User: Which surface of the DUF3343 domain-containing protein from Oceanirhabdus does this antibody Fv cover?

Target: MINEVEYIVILASNNYASLLYKKLLGRKCKITFISAPRSIARSCKKAIKFYKRDLNIVKQEIKNNKLKSKGIYKIEIKNKKINYVLVG

Starting Fv: VH: QVQLQESGPGLVKPSETLSLTCTVSGGSISSDDYWWTWIRQSPGKGLEWIGHILDRSITNYNPSLKSRLTISIDTSKTQFSLKLSSVTAADTAIYYCVRIDLRTNFRIWGQGTMVTVSS VL: DIQMTQSPSSLSASVGDRVTITCQASQDIDDDLNWYQQKPGKAPKLLIYDADELQTGVPSRFSGSGSGTDFTFTISSLQPEDIATYFCQHGNFFTSAFGGGTKVEIK

Structure prediction before any mutation:
Amino acid sequence: MINEVEYIVILASNNYASLLYKKLLGRKCKITFISAPRSIARSCKKAIKFYKRDLNIVKQEIKNNKLKSKGIYKIEIKNKKINYVLVG
Amino acid sequence: QVQLQESGPGLVKPSETLSLTCTVSGGSISSDDYWWTWIRQSPGKGLEWIGHILDRSITNYNPSLKSRLTISIDTSKTQFSLKLSSVTAADTAIYYCVRIDLRTNFRIWGQGTMVTVSS
Amino acid sequence: DIQMTQSPSSLSASVGDRVTITCQASQDIDDDLNWYQQKPGKAPKLLIYDADELQTGVPSRFSGSGSGTDFTFTISSLQPEDIATYFCQHGNFFTSAFGGGTKVEIK
């Protein structure tokens, strides 16, 4: 219940995103493979949505697998609008 | 050193299911670093990506084929497979299996196998 | 579905000539564009990935450029062994599509 805050990570390529997704599944993270929001990524990009409790695991797997990240974004809802805030 | 070889029937009747197997030698298929991919090539449509699988966790299909298509992995036999149901003459092509390295983008292709759909 | 429009469909050039092939995507694909070489009876060989990245072991006379919707493949000095058909491909694993191909011949 306290891990309802959601994040999105975008990788430099969809291959990197697929590799990270598989690694995070192996770490038993609760994750969703989604199309990246158009406001923060170009067409055809995929992203991984995850909970705050897995943020350090996500950062660790990016570092350990030497993946190029385009950013980690916190999902915020303000005035019934979804905002994406770059946090890493 | 790693080699891929397609196998299956060269002739399939219309409305039946095309079934192909790719056998991987000189390496393991249980790695999560590769797209295990099917691509076909026909005179009418040229090269066409069919789909791919990353282990059992991620499978993607060409939308135009998705309703008829299954790709699967058998790690114990070091094989991955393609099943395409309800075939027509439009499915006549050379079918390739391909291993794509997710980090380096390096590709290892099979030799290709010709499949003809004909009565 | 993303469509890839490749031109020309064929060309003829002399050894040493600069050869240019273009590919246009029906929508913005960023830099997710590959170039392949295929010789008769052989599987395609990847030359360029991510629009401009040269694959390991590929001669430096091959290059690529572009992003978004417009992409260019260049052979800086055509060699006899470069006779082949060349294909572009949108390499996104969700919606992959190939161009129609360009047959390159020597005059």

Model: It covers a helical face running from target Asn14 to Lys23, the strand residue Phe33, and a basic stretch from Arg42 to Lys46. Numbering is sequential along each chain, not by an antibody scheme. All structures and binding effects here are computed, and none is measured.

User: What happens with heavy-chain p.Asp55Asn and light-chain p.Asp32Leu?

Model: Predicted binding is weaker. Heavy-chain Asp55 in CDR-H2 forms a salt bridge with target Lys22, and light-chain Asp32 in CDR-L1 forms one with Lys45. The variant has no reliable pose. Removing both charges is a plausible cause, though their effects cannot be separated.

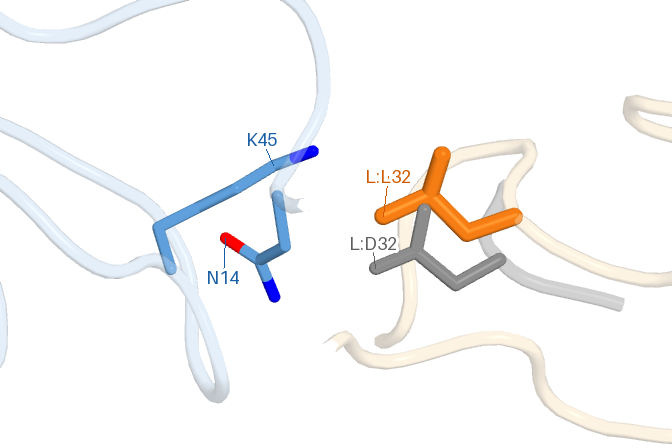
Light-chain p.Asp32Leu overlaid on the starting pose near target Asn14 and Lys45, with the old side chain gray, the new one orange and target residues blue. Each close-up shows one of several predicted models, with close polar atoms joined by dashes; the discussion ignores those that don't recur across predictions.

User: And heavy-chain p.Ser57Asn with light-chain p.Phe93Trp?

Model: Predicted affinity is essentially unchanged. Heavy-chain position 57 trades a glancing contact with target Lys22 for one with Leu25. In CDR-L3, Phe93 rests against target Asn14 and Phe33, whereas tryptophan only brushes Asn15. That packing may matter little in this pose.

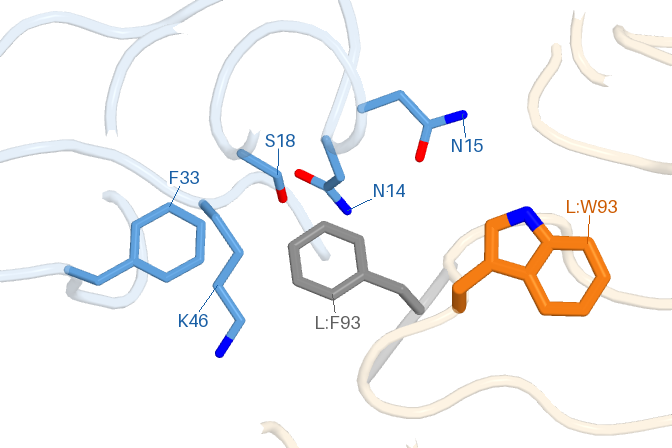
Light-chain p.Phe93Trp with target Asn14, Asn15 and Phe33.

User: What about light-chain p.Phe94Leu?

Model: Predicted binding holds steady. The smaller leucine keeps this CDR-L3 position against target Lys46 but no longer reaches Phe33. Light-chain Asn92 gains packing on target Cys44, while light-chain Asp30 loses its contacts with Lys45, so the changes may offset each other.

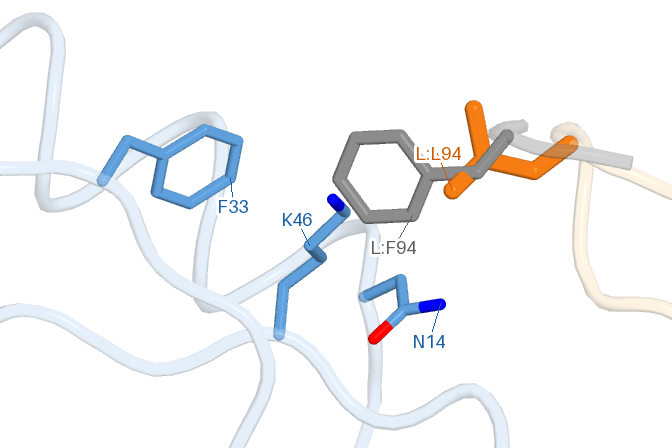
Light-chain p.Phe94Leu with target Phe33 and Lys46.

User: How does light-chain p.Asn92Ser fare?

Model: It leaves predicted affinity about the same. Asn92 hydrogen-bonds to target Asn14 and the backbone of Cys44, while the shorter serine just grazes Asn14. Those bonds apparently add little, perhaps because water can replace them.

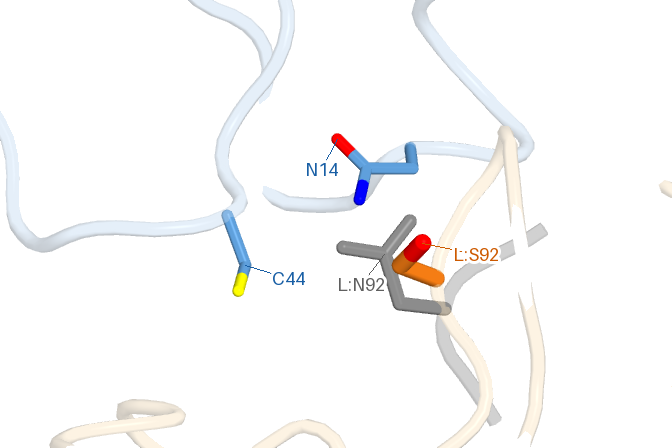
Light-chain p.Asn92Ser with target Asn14 and Cys44.

User: And light-chain p.Asp28Thr?

Model: This replacement is predicted to destabilize the complex. Asp28 in CDR-L1 pairs with target Arg42, a salt bridge that neutral threonine cannot make. No dependable pose emerges, suggesting that this charge helps anchor the starting arrangement.

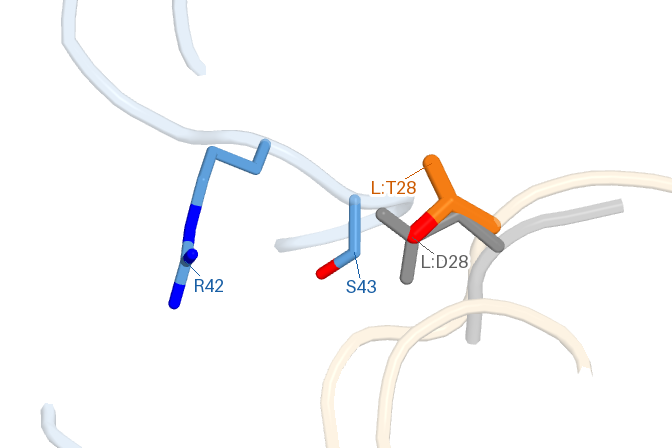
Light-chain p.Asp28Thr with target Arg42 and Ser43.

User: What about heavy-chain p.Asp32Met with light-chain p.Asp32His?

Model: Predicted affinity falls. Heavy-chain Asp32 in CDR-H1 lies against target Lys22 and pairs with Lys23, while light-chain Asp32 pairs with Lys45. Neither new residue is acidic, which probably suits these lysines poorly. The pose is uncertain, and either replacement could be responsible.

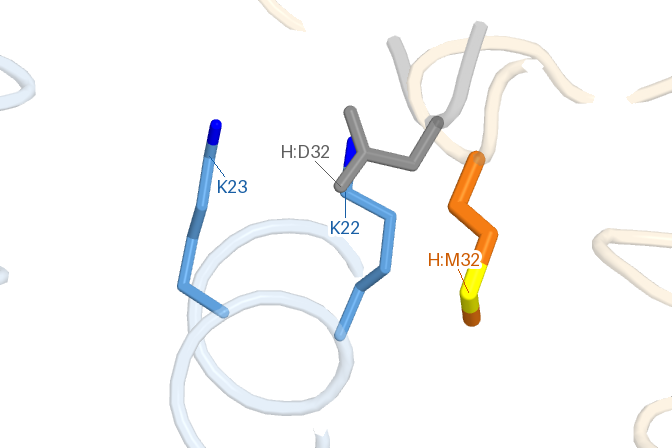
Heavy-chain p.Asp32Met with target Lys22 and Lys23.

User: What do light-chain p.Asp32Thr and p.Phe93Trp do together?

Model: They make predicted binding weaker, with no trustworthy pose. Threonine cannot keep the salt bridge to target Lys45, and tryptophan alters the ring beside Asn14 and Phe33. Since tryptophan is tolerated in an earlier pairing, the lost charge is the likelier cause.

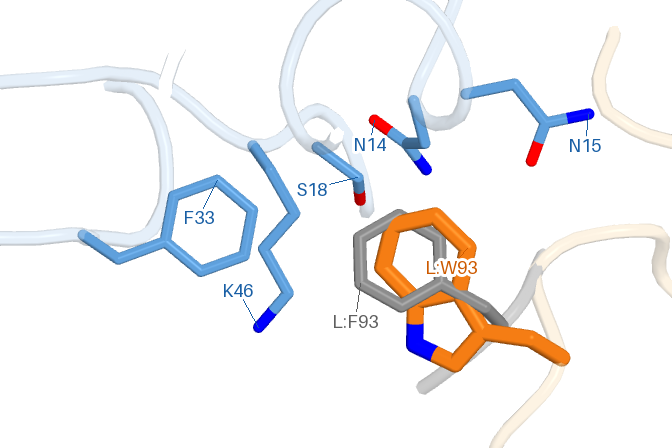
Light-chain p.Phe93Trp with target Asn14, Asn15 and Phe33.

User: And light-chain p.Asp30Gly?

Model: Predicted affinity decreases. Asp30 packs against target Arg42 and Lys45 and forms salt bridges with both. Glycine offers no side chain and may loosen CDR-L1, which could explain why the model cannot place this variant with confidence.

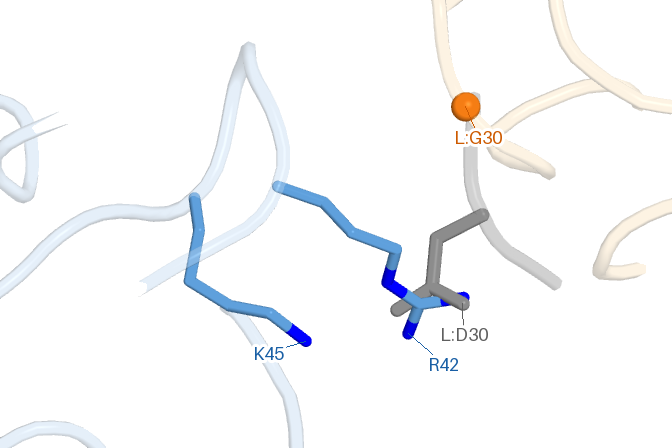
Light-chain p.Asp30Gly with target Arg42 and Lys45.

User: What about heavy-chain p.Asp32Gln with p.Leu102Ile?

Model: The pair is predicted to destabilize the complex. Glutamine removes the charge facing target Lys23. Leu102 in CDR-H3 nestles against target Asn15, Ser18 and Leu19, where isoleucine, branching closer to the backbone, may fit less well. With no settled pose, both explanations remain inferences.

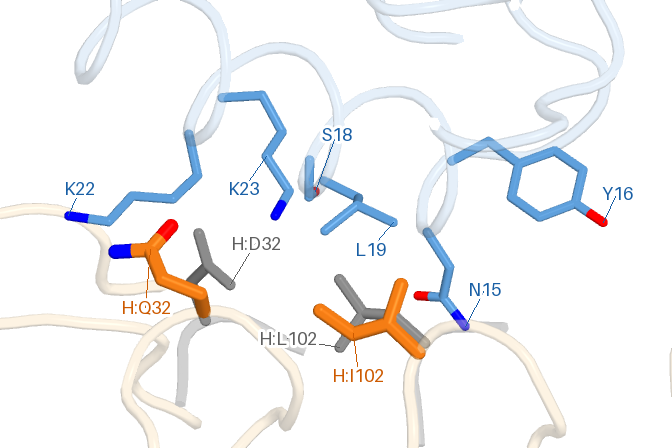
Heavy-chain p.Leu102Ile and p.Asp32Gln overlaid on the starting pose near target Asn15, Ser18, Leu19, Lys22 and Lys23.

User: And heavy-chain p.Leu102Ile with light-chain p.Phe94Trp?

Model: Predicted binding is weaker, and the pose is unresolved. Tryptophan adds bulk where Phe94 meets target Phe33 and Lys46. Both variants carrying Ile102 lose ground, hinting that the target helix prefers leucine's shape, but neither isolates it.

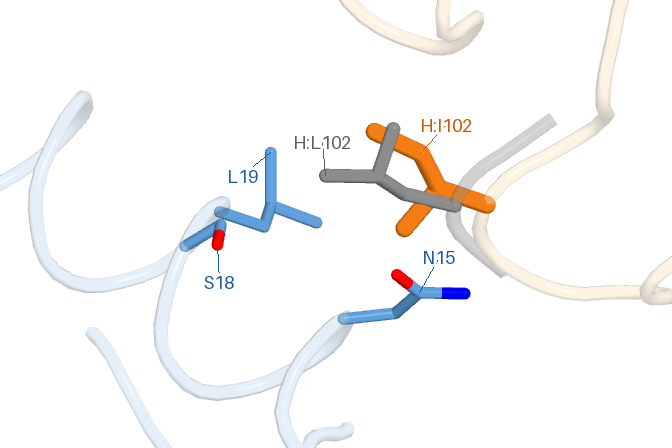
Heavy-chain p.Leu102Ile with target Asn15, Ser18 and Leu19.

User: How about heavy-chain p.Arg103Asn with p.Asn105Tyr?

Model: Predicted affinity falls. In CDR-H3, Arg103 lies along target Leu19 and hydrogen-bonds to Asn65, despite sitting near the like charge of Lys23. Asn105 only skims Asn15. No reliable pose is found; the shorter residue at 103 may lack reach, or tyrosine may crowd the helix.

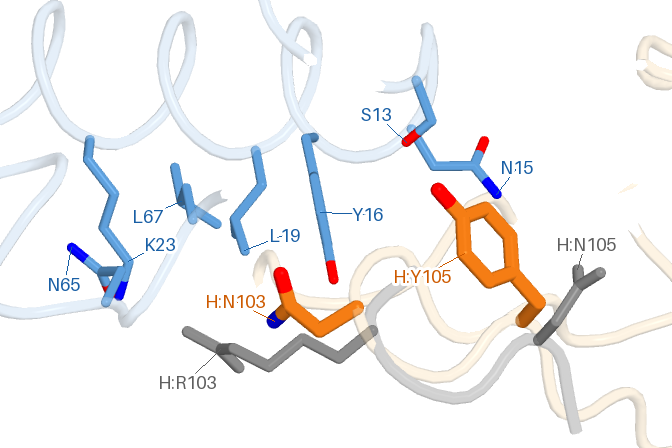
Heavy-chain p.Arg103Asn and p.Asn105Tyr overlaid on the starting pose near target Asn15, Leu19, Lys23 and Asn65.

User: What about heavy-chain p.Leu54Ile with light-chain p.Phe93Ile?

Model: Predicted affinity rises, and this variant becomes the current lead. The pose shifts: heavy-chain position 54 in CDR-H2 moves from target Ser18 to Lys22, and light-chain position 93 leaves Asn14 and Phe33 for Ser18 and Tyr21.

Heavy-chain Asn105 and the Leu102 backbone gain hydrogen bonds to target Asn15, while heavy-chain Trp35 loses its own. Heavy-chain Asp32 swaps packing on Lys22 for a backbone hydrogen bond, and Arg103 escapes Lys23. The benefit plausibly comes from this overall reseating.

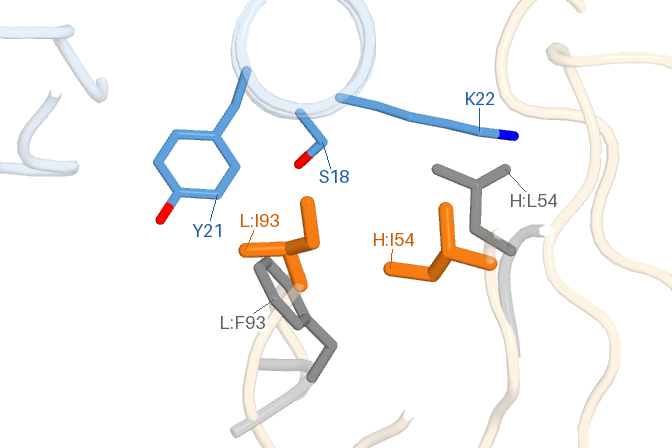
Light-chain p.Phe93Ile and heavy-chain p.Leu54Ile, with the two binders overlaid near target Ser18, Tyr21 and Lys22.

User: And light-chain p.Ile93Phe on that lead?

Model: Predicted binding is much stronger, making this the current lead. Phenylalanine keeps the contacts with target Ser18 and Tyr21 and adds Lys22 and Phe33, so its ring appears to fill the site better. Heavy-chain Asp33 gains packing on target Leu19, although heavy-chain Asp32 loses its backbone hydrogen bond. Only heavy-chain Ile54 now differs from the start, which isolates its benefit.

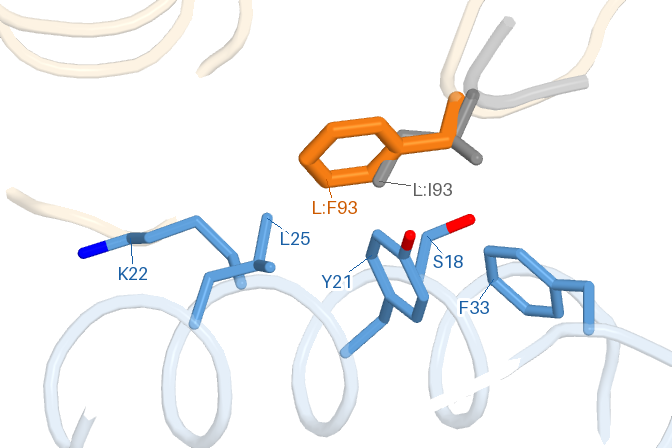
Light-chain p.Ile93Phe with target Ser18, Tyr21, Lys22 and Phe33.

User: What does light-chain p.Asn92Asp do?

Model: Predicted affinity drops sharply, and the pose becomes uncertain. Asn92 has no persistent target contact in the current lead, so contacts do not explain this. A new charge might disturb CDR-L3 or repel the acidic CDR-L1.

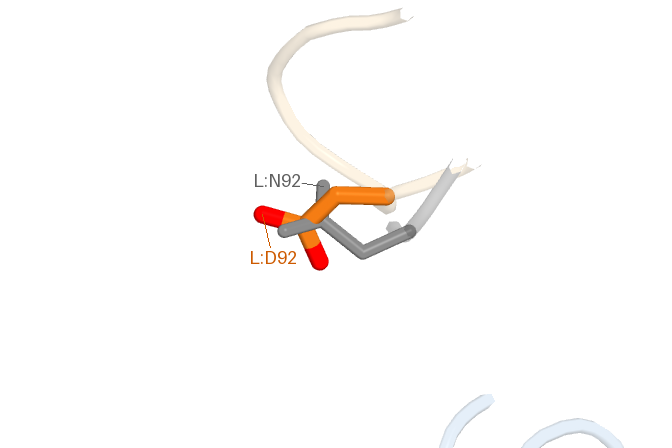
Light-chain p.Asn92Asp overlaid on the lead's pose, with no target residue close enough to draw.

User: And heavy-chain p.Ile54Leu with light-chain p.Asp32Ser?

Model: Together they are predicted to destabilize the complex greatly. In the current lead, Ile54 presses on target Lys22, while light-chain Asp32 hydrogen-bonds to Asn14 and both packs and pairs with Lys46. The variant has no dependable pose. It undoes the helpful isoleucine and removes a charge, and either could contribute.

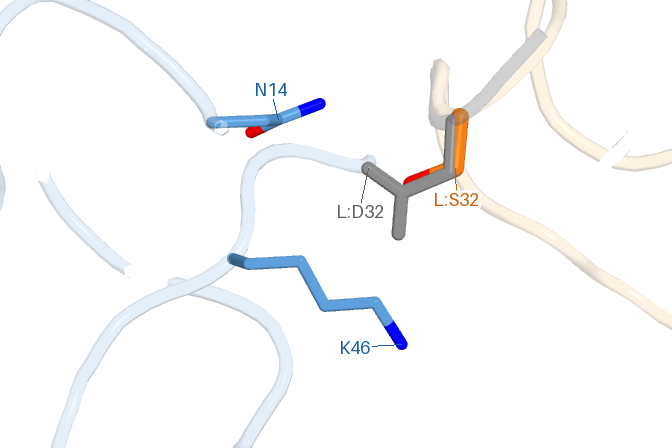
Light-chain p.Asp32Ser overlaid on the lead's pose near target Asn14 and Lys46.

User: What about heavy-chain p.Arg107Glu?

Model: Predicted binding is far weaker, with no convincing pose. Arg107 makes no lasting contact with the target, so the interface offers no direct explanation. Reversing its charge may alter how CDR-H3 is held.

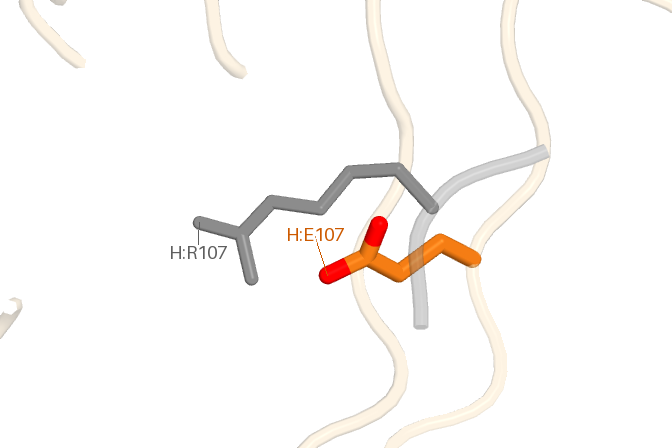
Heavy-chain p.Arg107Glu, with no target residue close enough to draw.

User: And heavy-chain p.Ile58Thr with light-chain p.Asp32Ser?

Model: Predicted affinity increases, and the current lead takes on both replacements. Ile58 in CDR-H2 only grazes target Lys22 and Leu25, whereas threonine packs against Lys22. Ser32 keeps the hydrogen bond to Asn14 but gives up the contacts with Lys46. Neither replacement earns the credit alone. Still, the charge is dispensable here, and every earlier variant losing it carries heavy-chain Leu54, suggesting that its importance depends on the pose.

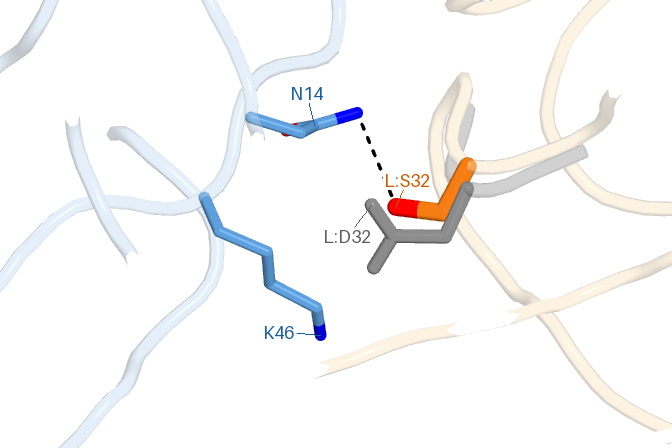
Light-chain p.Asp32Ser with target Asn14 and Lys46.

User: What about heavy-chain p.Ile54Val with p.Asp55Asn?

Model: Predicted affinity falls steeply, and no reliable pose remains. Both positions engage target Lys22, Ile54 by packing and Asp55 by a salt bridge. Valine is shorter and asparagine is uncharged, so either may loosen that hold.

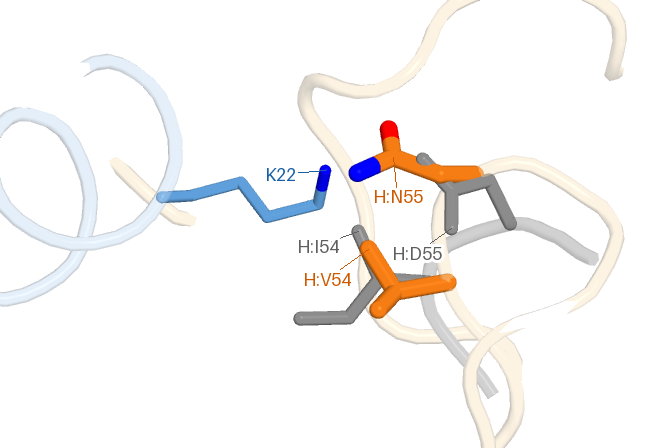
Heavy-chain p.Asp55Asn and p.Ile54Val overlaid on the lead's pose near target Lys22.

User: Which design is best overall?

Model: It carries heavy-chain p.Leu54Ile and p.Ile58Thr with light-chain p.Asp32Ser. Its predicted binding is far stronger than the starting design's, and its interface is modelled with confidence.

Final Fv: VH: QVQLQESGPGLVKPSETLSLTCTVSGGSISSDDYWWTWIRQSPGKGLEWIGHIIDRSTTNYNPSLKSRLTISIDTSKTQFSLKLSSVTAADTAIYYCVRIDLRTNFRIWGQGTMVTVSS VL: DIQMTQSPSSLSASVGDRVTITCQASQDIDDSLNWYQQKPGKAPKLLIYDADELQTGVPSRFSGSGSGTDFTFTISSLQPEDIATYFCQHGNFFTSAFGGGTKVEIK

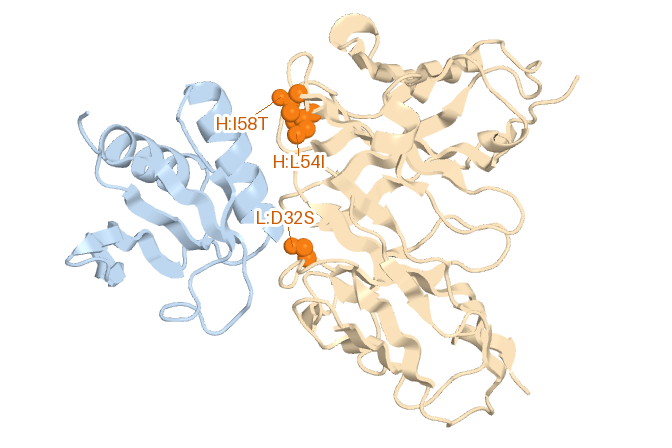
The final complex, with the target pale blue, the binder pale orange and the side chains that differ from the start as orange spheres.

User: What does this target want from a binder?

Model: The predictions favor acidic partners for its lysines: heavy-chain Asp32 and Asp55 around target Lys22 and Lys23, and light-chain Asp30, Asp31 and Asp50 around Lys45 and Lys46.

They also favor closely fitted packing along the helix. Heavy-chain Ile54 and Thr58 meet target Lys22, and heavy-chain Leu102 and Arg103 cover Leu19. Aromatic rings at light-chain 93 and 94 lie against target Tyr21 and Phe33, with phenylalanine far preferable to isoleucine at 93. Small polar groups suit the target's asparagines, with light-chain Ser32 at Asn14 and heavy-chain Asn105 at Asn15.

The predictions argue against stripping the acids that face lysines, with light-chain 32 the exception in the final setting. They also disfavor acids at light-chain 92 or heavy-chain 107. Even similar hydrophobic residues call for caution at heavy-chain 54 and possibly 102, where shape appears to matter.